# Minibinder design against a Bacteroidales zinc finger

A tryptophan on one of the target's helices is the bulkiest residue of this site, with valine and leucine nearby and charged loops around them. The target is a Bacteroidales zinc finger of the kind found in FPG and IleRS, possibly one domain of a larger protein. All structures here are modeled, and every effect on binding is a prediction, not a measurement.

Target sequence: MTTTFENSKGYKVLTLSAAEIKVWVRAKVCDRCGRKISSSGFYVGAVNLMYCPDCYEEWHATAPEKQELQCPRENSHLAKANEYIAEGLSDIKSTKK

Starting binder, 86 residues: PSEEEARRAYELRRILARGPSEEASSELRRILLRILMRMGVPNAELIAYNITEGPMDEETIEAIRRIAEGNVSPEYREELERRFLQ

Backbone model:
């Protein structure tokens, strides 16, 4: 399963492994730089964006402190992302490819 | 912003006007984010998020058009911040 953590600015972040990226339901690209993500991904629920590790660090360095009124759907986005990943991993187990 | 980026943003806005689409919203957000970042707009991530996650009202449609056209003066940048970061 993915791991969710709260970064130092209050944003909830879902870390994706290579296997979880393979079942990611959207384009497997970094939303900032456009490059393909294959080894590690960082999904930021408050802004509904997927980052590669380098772009996540750049975003985190300059992001404002999270303000709850600006991020009302953060938990909903994280829950949906986890649901998609869990479904994708289950499908792989069921079909064996 | 490139001509292709603008054309795609307009297409995605039309798709979203017909109903919610996670795929269209995600792609539009990515396009707007890249344009805003190239312009040096602060808080581009939250602005792009709020544009694509909110209703497709007249203010949102105008924001998409201006960003896609590269028509974001310093005065309009303040308007983006006021509308989409409040």
């Amino acid at each position: 399963m993915t791991t969710t953590f709260e970064n130092s600015k209050g944003y909830k972040v879902l870390t994706l492994s290579a296997a979880e990226i393979k079942v990611w339901v959207r384009a497997k690209v970094c939303d900032r730089c456009g490059r393909k993500i294959s080894s590690s991904g960082f999904y930021v629920g408050a802004v509904n964006l997927m980052y590669c590790p380098d772009c996540y660090e750049e975003w985190h360095a300059t992001a404002p402190e999270k303000q709850e009124l600006q991020c009302p759907r953060e938990n909903s986005h994280l829950a949906k992302a986890n649901e998609y990943i869990a479904e994708g991993l289950s499908d792989i187990k069921s079909t064996k490819k | 912003p490139s001509e292709e980026e603008a054309r795609r943003a307009y297409e995605l806005r039309r798709i979203l006007a017909r109903g919610p689409s996670e795929e269209a919203s995600s792609e539009l957000r990515r396009i707007l984010l890249r344009i805003l970042m190239r312009m040096g707009v602060p808080n581009a991530e939250l602005i792009a998020y709020n544009i694509t996650e909110g209703p497709m009202d007249e203010e949102t449609i105008e924001a998409i058009r201006r960003i896609a056209e590269g028509n974001v003066s310093p005065e309009y940048r303040e308007e983006l911040e006021r509308r989409f970061l409040q």

The binder presents its second and third helices to the target, with its E45 against the tryptophan, target W59. Mutations are always in the binder. Each mutant is made from the current lead, initially the starting design, and compared with it.

Mutant 1. What is modeled here is M37→W + E53→N, and it appears to impair binding severely. In the lead, binder M37 rests on target R32, while binder E53 hydrogen-bonds to target N48 and forms a salt bridge with R73. Asparagine is shorter and uncharged, a plausible cost, but the mutant has no reliable pose to confirm it.

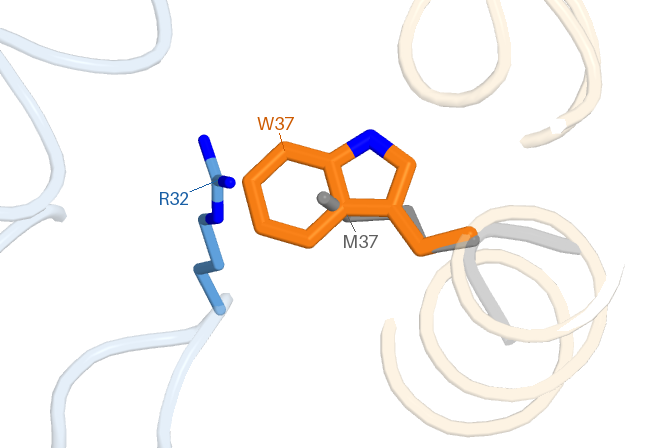
M37→W near target R32, overlaid on the lead's pose, with the old side chain gray, the new one orange and target residues blue. These views use one predicted model apiece and draw its polar contacts as dashes; a bond that most other predictions lack is treated as absent in the text.

Mutant 2. The read on R30→E + E45→D is probably a large loss in affinity. Binder R30 pairs with target D31, so glutamate would swap attraction for repulsion. Binder E45, which lies against target V47, L49 and W59, shortens too. The complex is too uncertain to separate the effects.

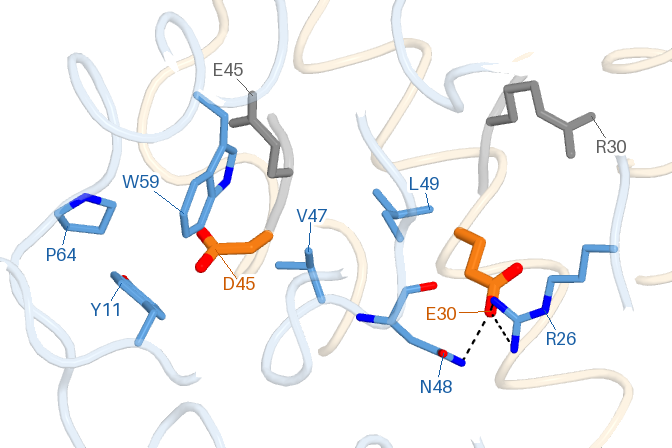
E45→D and R30→E, with target R26, V47, L49 and W59.

Mutant 3. The predicted outcome for E45→V + Y49→K, against the current lead, is a heavy loss. Binder Y49 lies on target V47 and N48 and hydrogen-bonds to H77. Lysine lacks its ring, and valine removes the acid at binder position 45. Either could matter, as no dependable pose emerges.

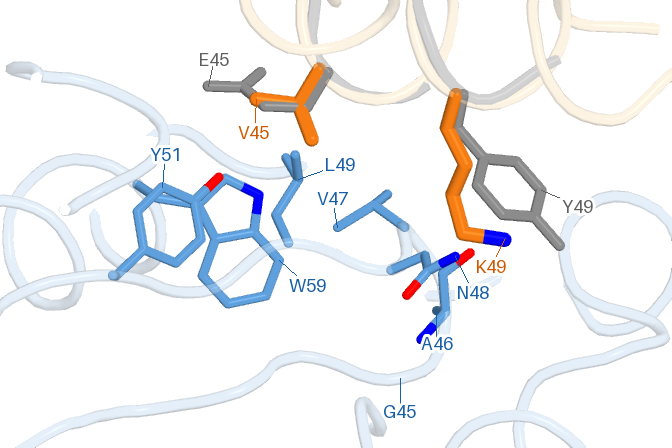
Y49→K and E45→V overlaid on the lead's pose, with target V47, N48, L49 and W59.

Mutant 4. The outcome of R18→E + L46→F is a predicted gain in binding. Binder L46 touches target Q70, whereas phenylalanine reaches Y11, V47, P64 and C71. Filling this largely nonpolar patch likely outweighs a lost hydrogen bond from the binder's L85 backbone to target Q70. Binder position 18 makes no lasting contact either way, though its contribution is not isolated. Both mutations are carried forward.

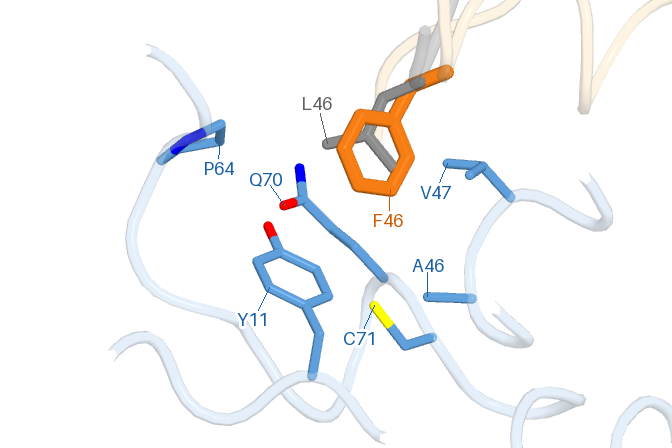
L46→F among target Y11, V47, P64, Q70 and C71.

Mutant 5. With F46→G + Y49→E, the binder is expected to hold the target far less firmly. Both rings that cover target V47 disappear, and glycine may also loosen the binder's third helix. The model cannot place this mutant with confidence.

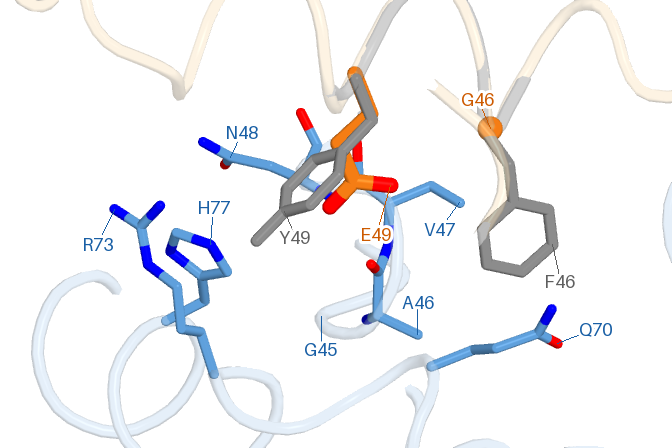
Y49→E and F46→G overlaid on the lead's pose, with target V47, N48 and H77.

Mutant 6. With Y49→F + E53→D applied, modeled binding is sharply reduced. Phenylalanine lacks the hydroxyl for a hydrogen bond to target H77, and aspartate may fall short of target N48. Both explanations are inferences, since the pose is unresolved.

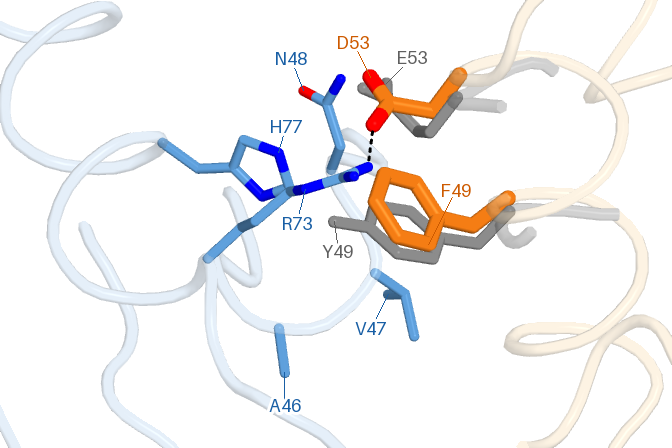
Y49→F and E53→D, with target N48, R73 and H77.

Mutant 7. Modeled next is S26→E + E53→D, which appears to weaken binding greatly. Binder S26 sits against target R26, where an acid might seem welcome, yet no credible pose results. The shortened acid at binder position 53, shared with mutant 6, is a suspect.

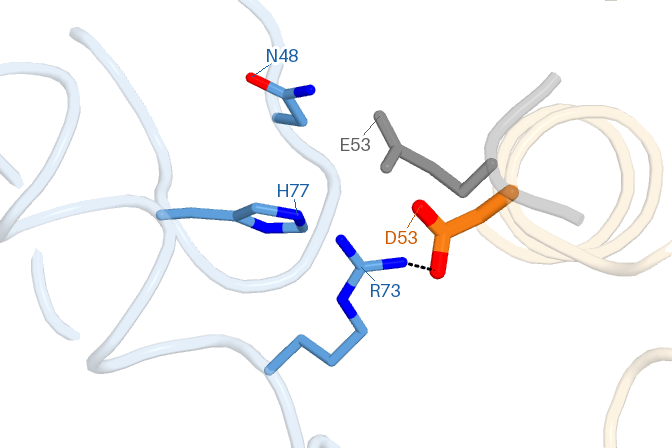
E53→D beside target N48, R73 and H77.

Mutant 8. The read on E45→D alone is probably a gain in affinity. Aspartate keeps the contacts with target L49 and W59, and adds a salt bridge to R32 and a hydrogen bond to Y51. Binder F46 also gains target W59 and L69, suggesting that the shorter acid lets the helix seat better. This points to R30→E as the trouble in mutant 2. D45 joins the lead.

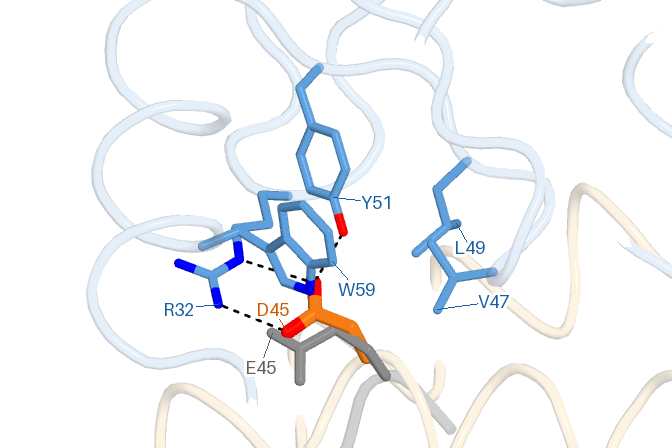
E45→D with target R32, V47, L49, Y51 and W59.

Mutant 9. For R30→I + Y49→H, the computed outcome against the current lead is a gain. Isoleucine gives up the salt bridge to target D31 but still rests on it. Histidine keeps tyrosine's contact with target V47 and its hydrogen bond to H77. Binder R34 now bonds to the backbone of target C30 and D31, perhaps offsetting the lost salt bridges, which include binder E22 to target R26. Neither mutation can be credited alone, and both are kept.

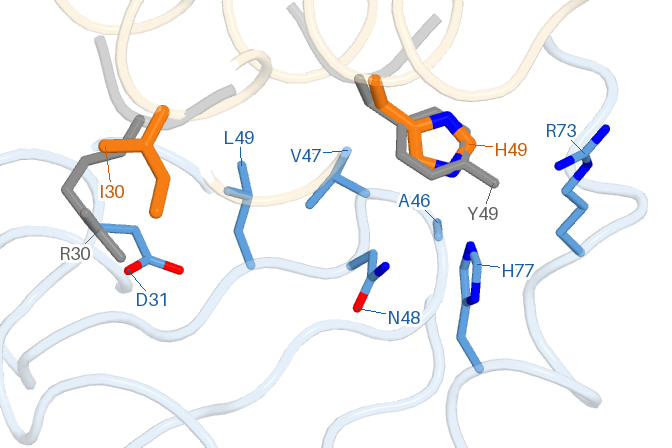
Y49→H and R30→I, with target D31, V47 and H77.

Mutant 10. The outcome of E22→K + I30→Q is a large predicted loss of binding. Binder E22 only grazes the target. Lysine finds a hydrogen bond to target Y84 but puts positive charge near K80, and glutamine adds a hydrogen bond to target D31. Repulsion may outweigh these new bonds.

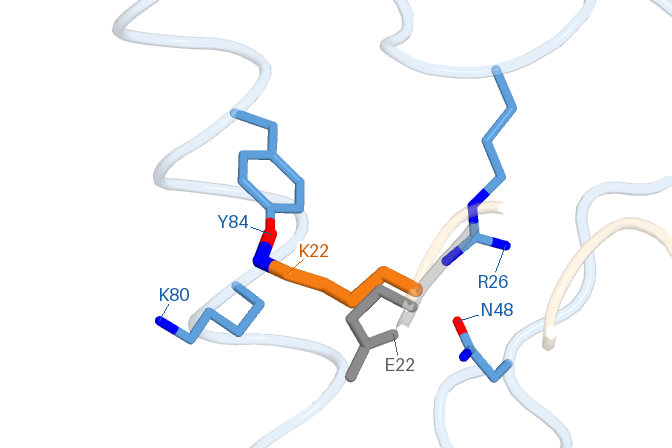
E22→K with target R26, N48, K80 and Y84.

Mutant 11. With L33→K + F46→R, the binder should hold the target much more weakly, and no trustworthy pose is found. Binder L33 lies on target R32 and L49, and binder F46 on target Y11, V47, W59 and L69. Burying two positive charges there, one beside an arginine, is likely costly.

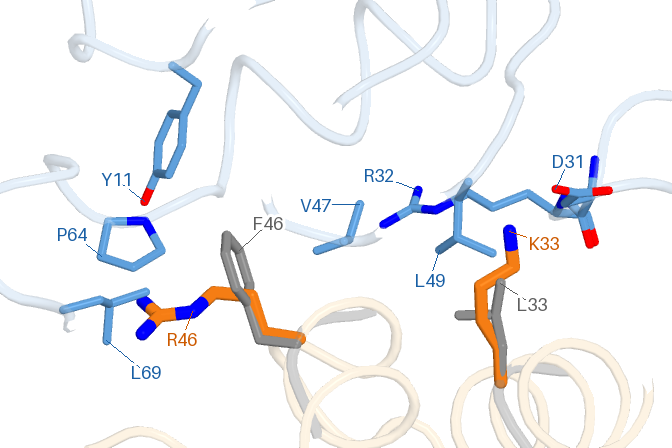
F46→R and L33→K overlaid on the lead's pose, with target Y11, R32, V47, L49 and L69.

Mutant 12. With D45→E + E53→D applied, predicted binding falls steeply. Glutamate at binder position 45 keeps aspartate's partners, although binder L33 loses target R32 and binder R29 loses target L49. D53 retains the salt bridge to target R73 but drops the hydrogen bonds to N48 and R73. Side-chain length seems to matter at both positions.

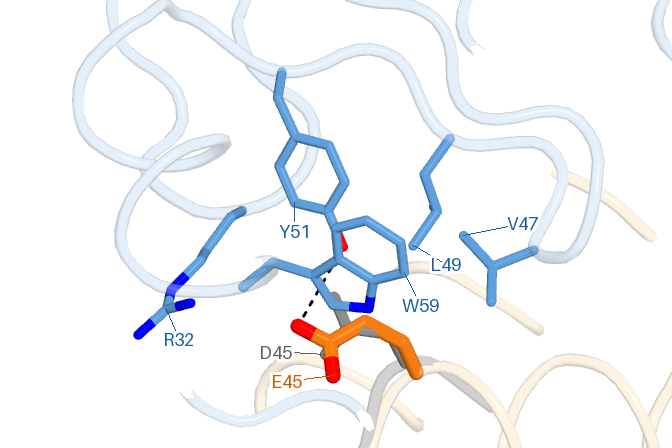
D45→E with target R32, V47, L49, Y51 and W59.

Mutant 13. The model here carries R34→Y, which appears to impair binding severely. Arginine hydrogen-bonds to the backbone of target C30 and D31, while tyrosine makes no sustained contact. The backbone link from binder Q86 to target Q70 also goes. This loop seems to favor a long, flexible hydrogen-bond donor.

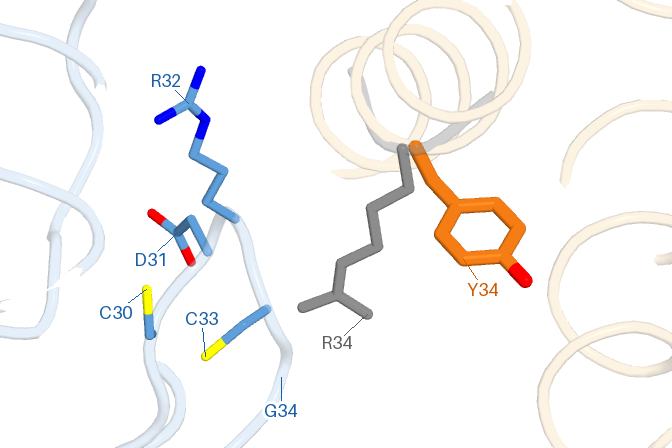
R34→Y beside the target loop from C30 to G34.

Mutant 14. The read on M39→L + F46→L is probably a major loss in affinity. Leucine at binder position 46 touches only target V47, giving up Y11, W59 and L69. Binder position 39 stays off the interface, so the missing ring is the likelier cause.

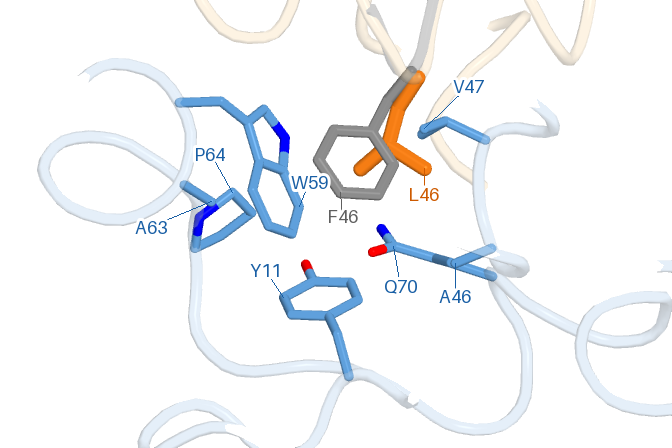
F46→L with target Y11, V47, W59 and P64.

Mutant 15. The predicted outcome for M37→W + Q86→I is a wash, and the lead is unchanged. Tryptophan stays on target R32 and adds C33. Isoleucine keeps the bond to target Q70, which uses only backbone atoms. Tolerance of W37 here suggests that E53→N drove the loss in mutant 1.

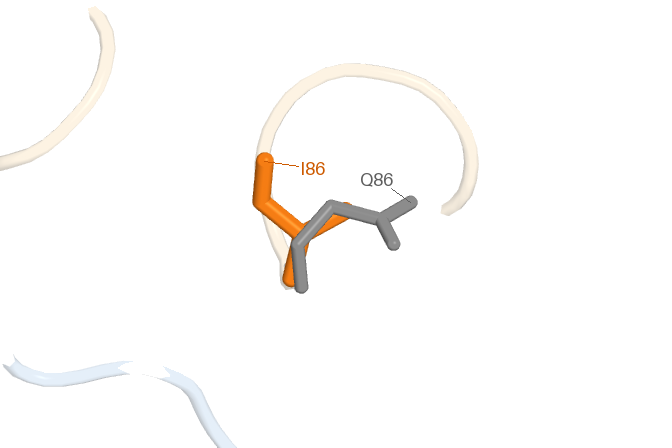
Q86→I, with no target residue near enough to draw.

Mutant 16. The outcome of L33→F is a large computed loss of binding. The ring adds target D31 and Y51 to leucine's contacts. However, binder D45 loses its salt bridge to target R32 and its packing on L49 and W59, gaining only a hydrogen bond to W59. The extra bulk apparently crowds the aspartate.

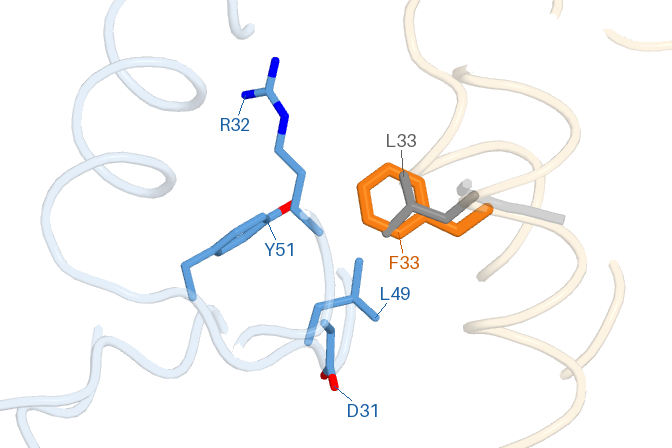
L33→F with target D31, R32, L49 and Y51.

Mutant 17. With I30→L + F46→I, the binder is predicted to grip the target far less firmly, with no settled pose. Isoleucine probably cannot span target Y11, V47, W59 and L69 as phenylalanine does. The effect of leucine beside target D31 cannot be separated out.

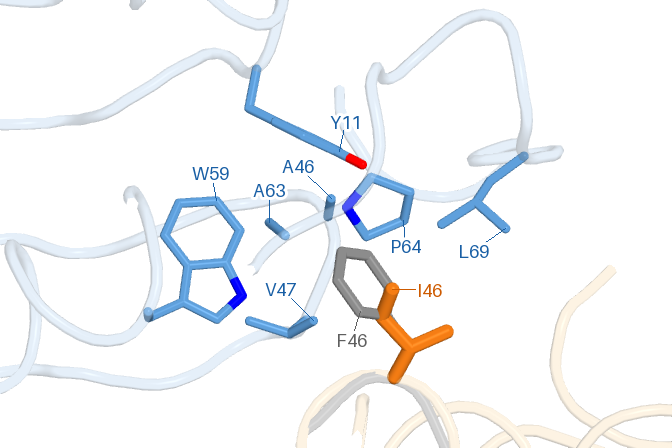
F46→I overlaid on the lead's pose, with target Y11, V47, W59 and L69.

Mutant 18. With S26→Q + M37→Q applied, modeled binding is reduced. The glutamines still touch target R26 and R32 respectively, but serine's hydrogen bond to target R26 is gone. That, or a more polar side chain against target R32, may explain the drop.

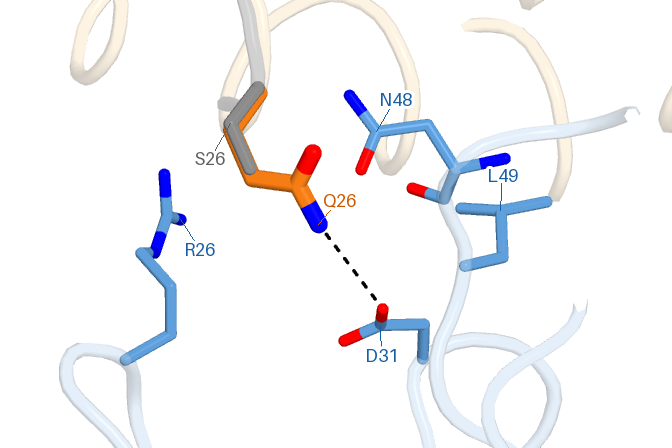
S26→Q with target R26, D31, N48 and L49.

The best design overall is mutant 9, carrying R18→E + R30→I + E45→D + L46→F + Y49→H. Its interface is modeled with confidence, and its predicted binding is far better than the starting design's.

Final sequence: PSEEEARRAYELRRILAEGPSEEASSELRIILLRILMRMGVPNADFIAHNITEGPMDEETIEAIRRIAEGNVSPEYREELERRFLQ

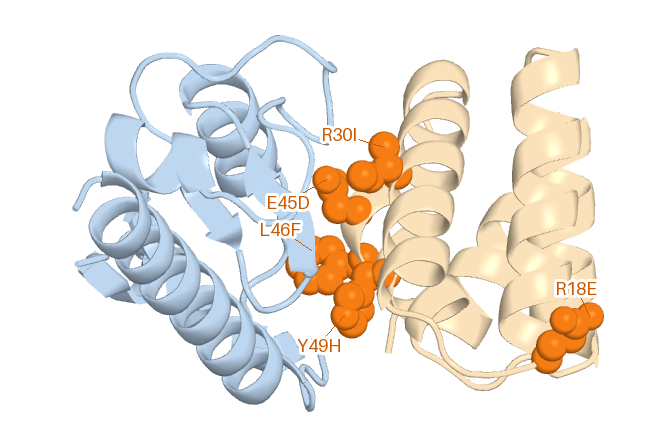
The final complex, with the target pale blue, the binder pale orange and the side chains changed from the start as orange spheres.

On the binder's third helix, the predictions favor phenylalanine at 46 over target Y11, V47, W59 and L69, and a short acid at 45 that meets target R32 and Y51. Position 49 suits a ring able to hydrogen-bond to target H77, and 53 a glutamate long enough to reach both target N48 and R73.

On the second helix, they favor arginine at 34 for the backbone of target C30 and D31, leucine at 33 beside target R32 and L49, and serine at 26 against target R26. Isoleucine serves at 30, so a salt bridge to target D31 looks dispensable. Binder R29, never varied, bonds to the backbone of target N48. Positions 37 and 86 appear to tolerate other nonpolar side chains.

The predictions argue against aromatic replacements at binder positions 33 and 34. Less directly, since these were tested in pairs, they disfavor shortening E53, removing the ring at 46, and placing like charges near target D31, R32 or K80.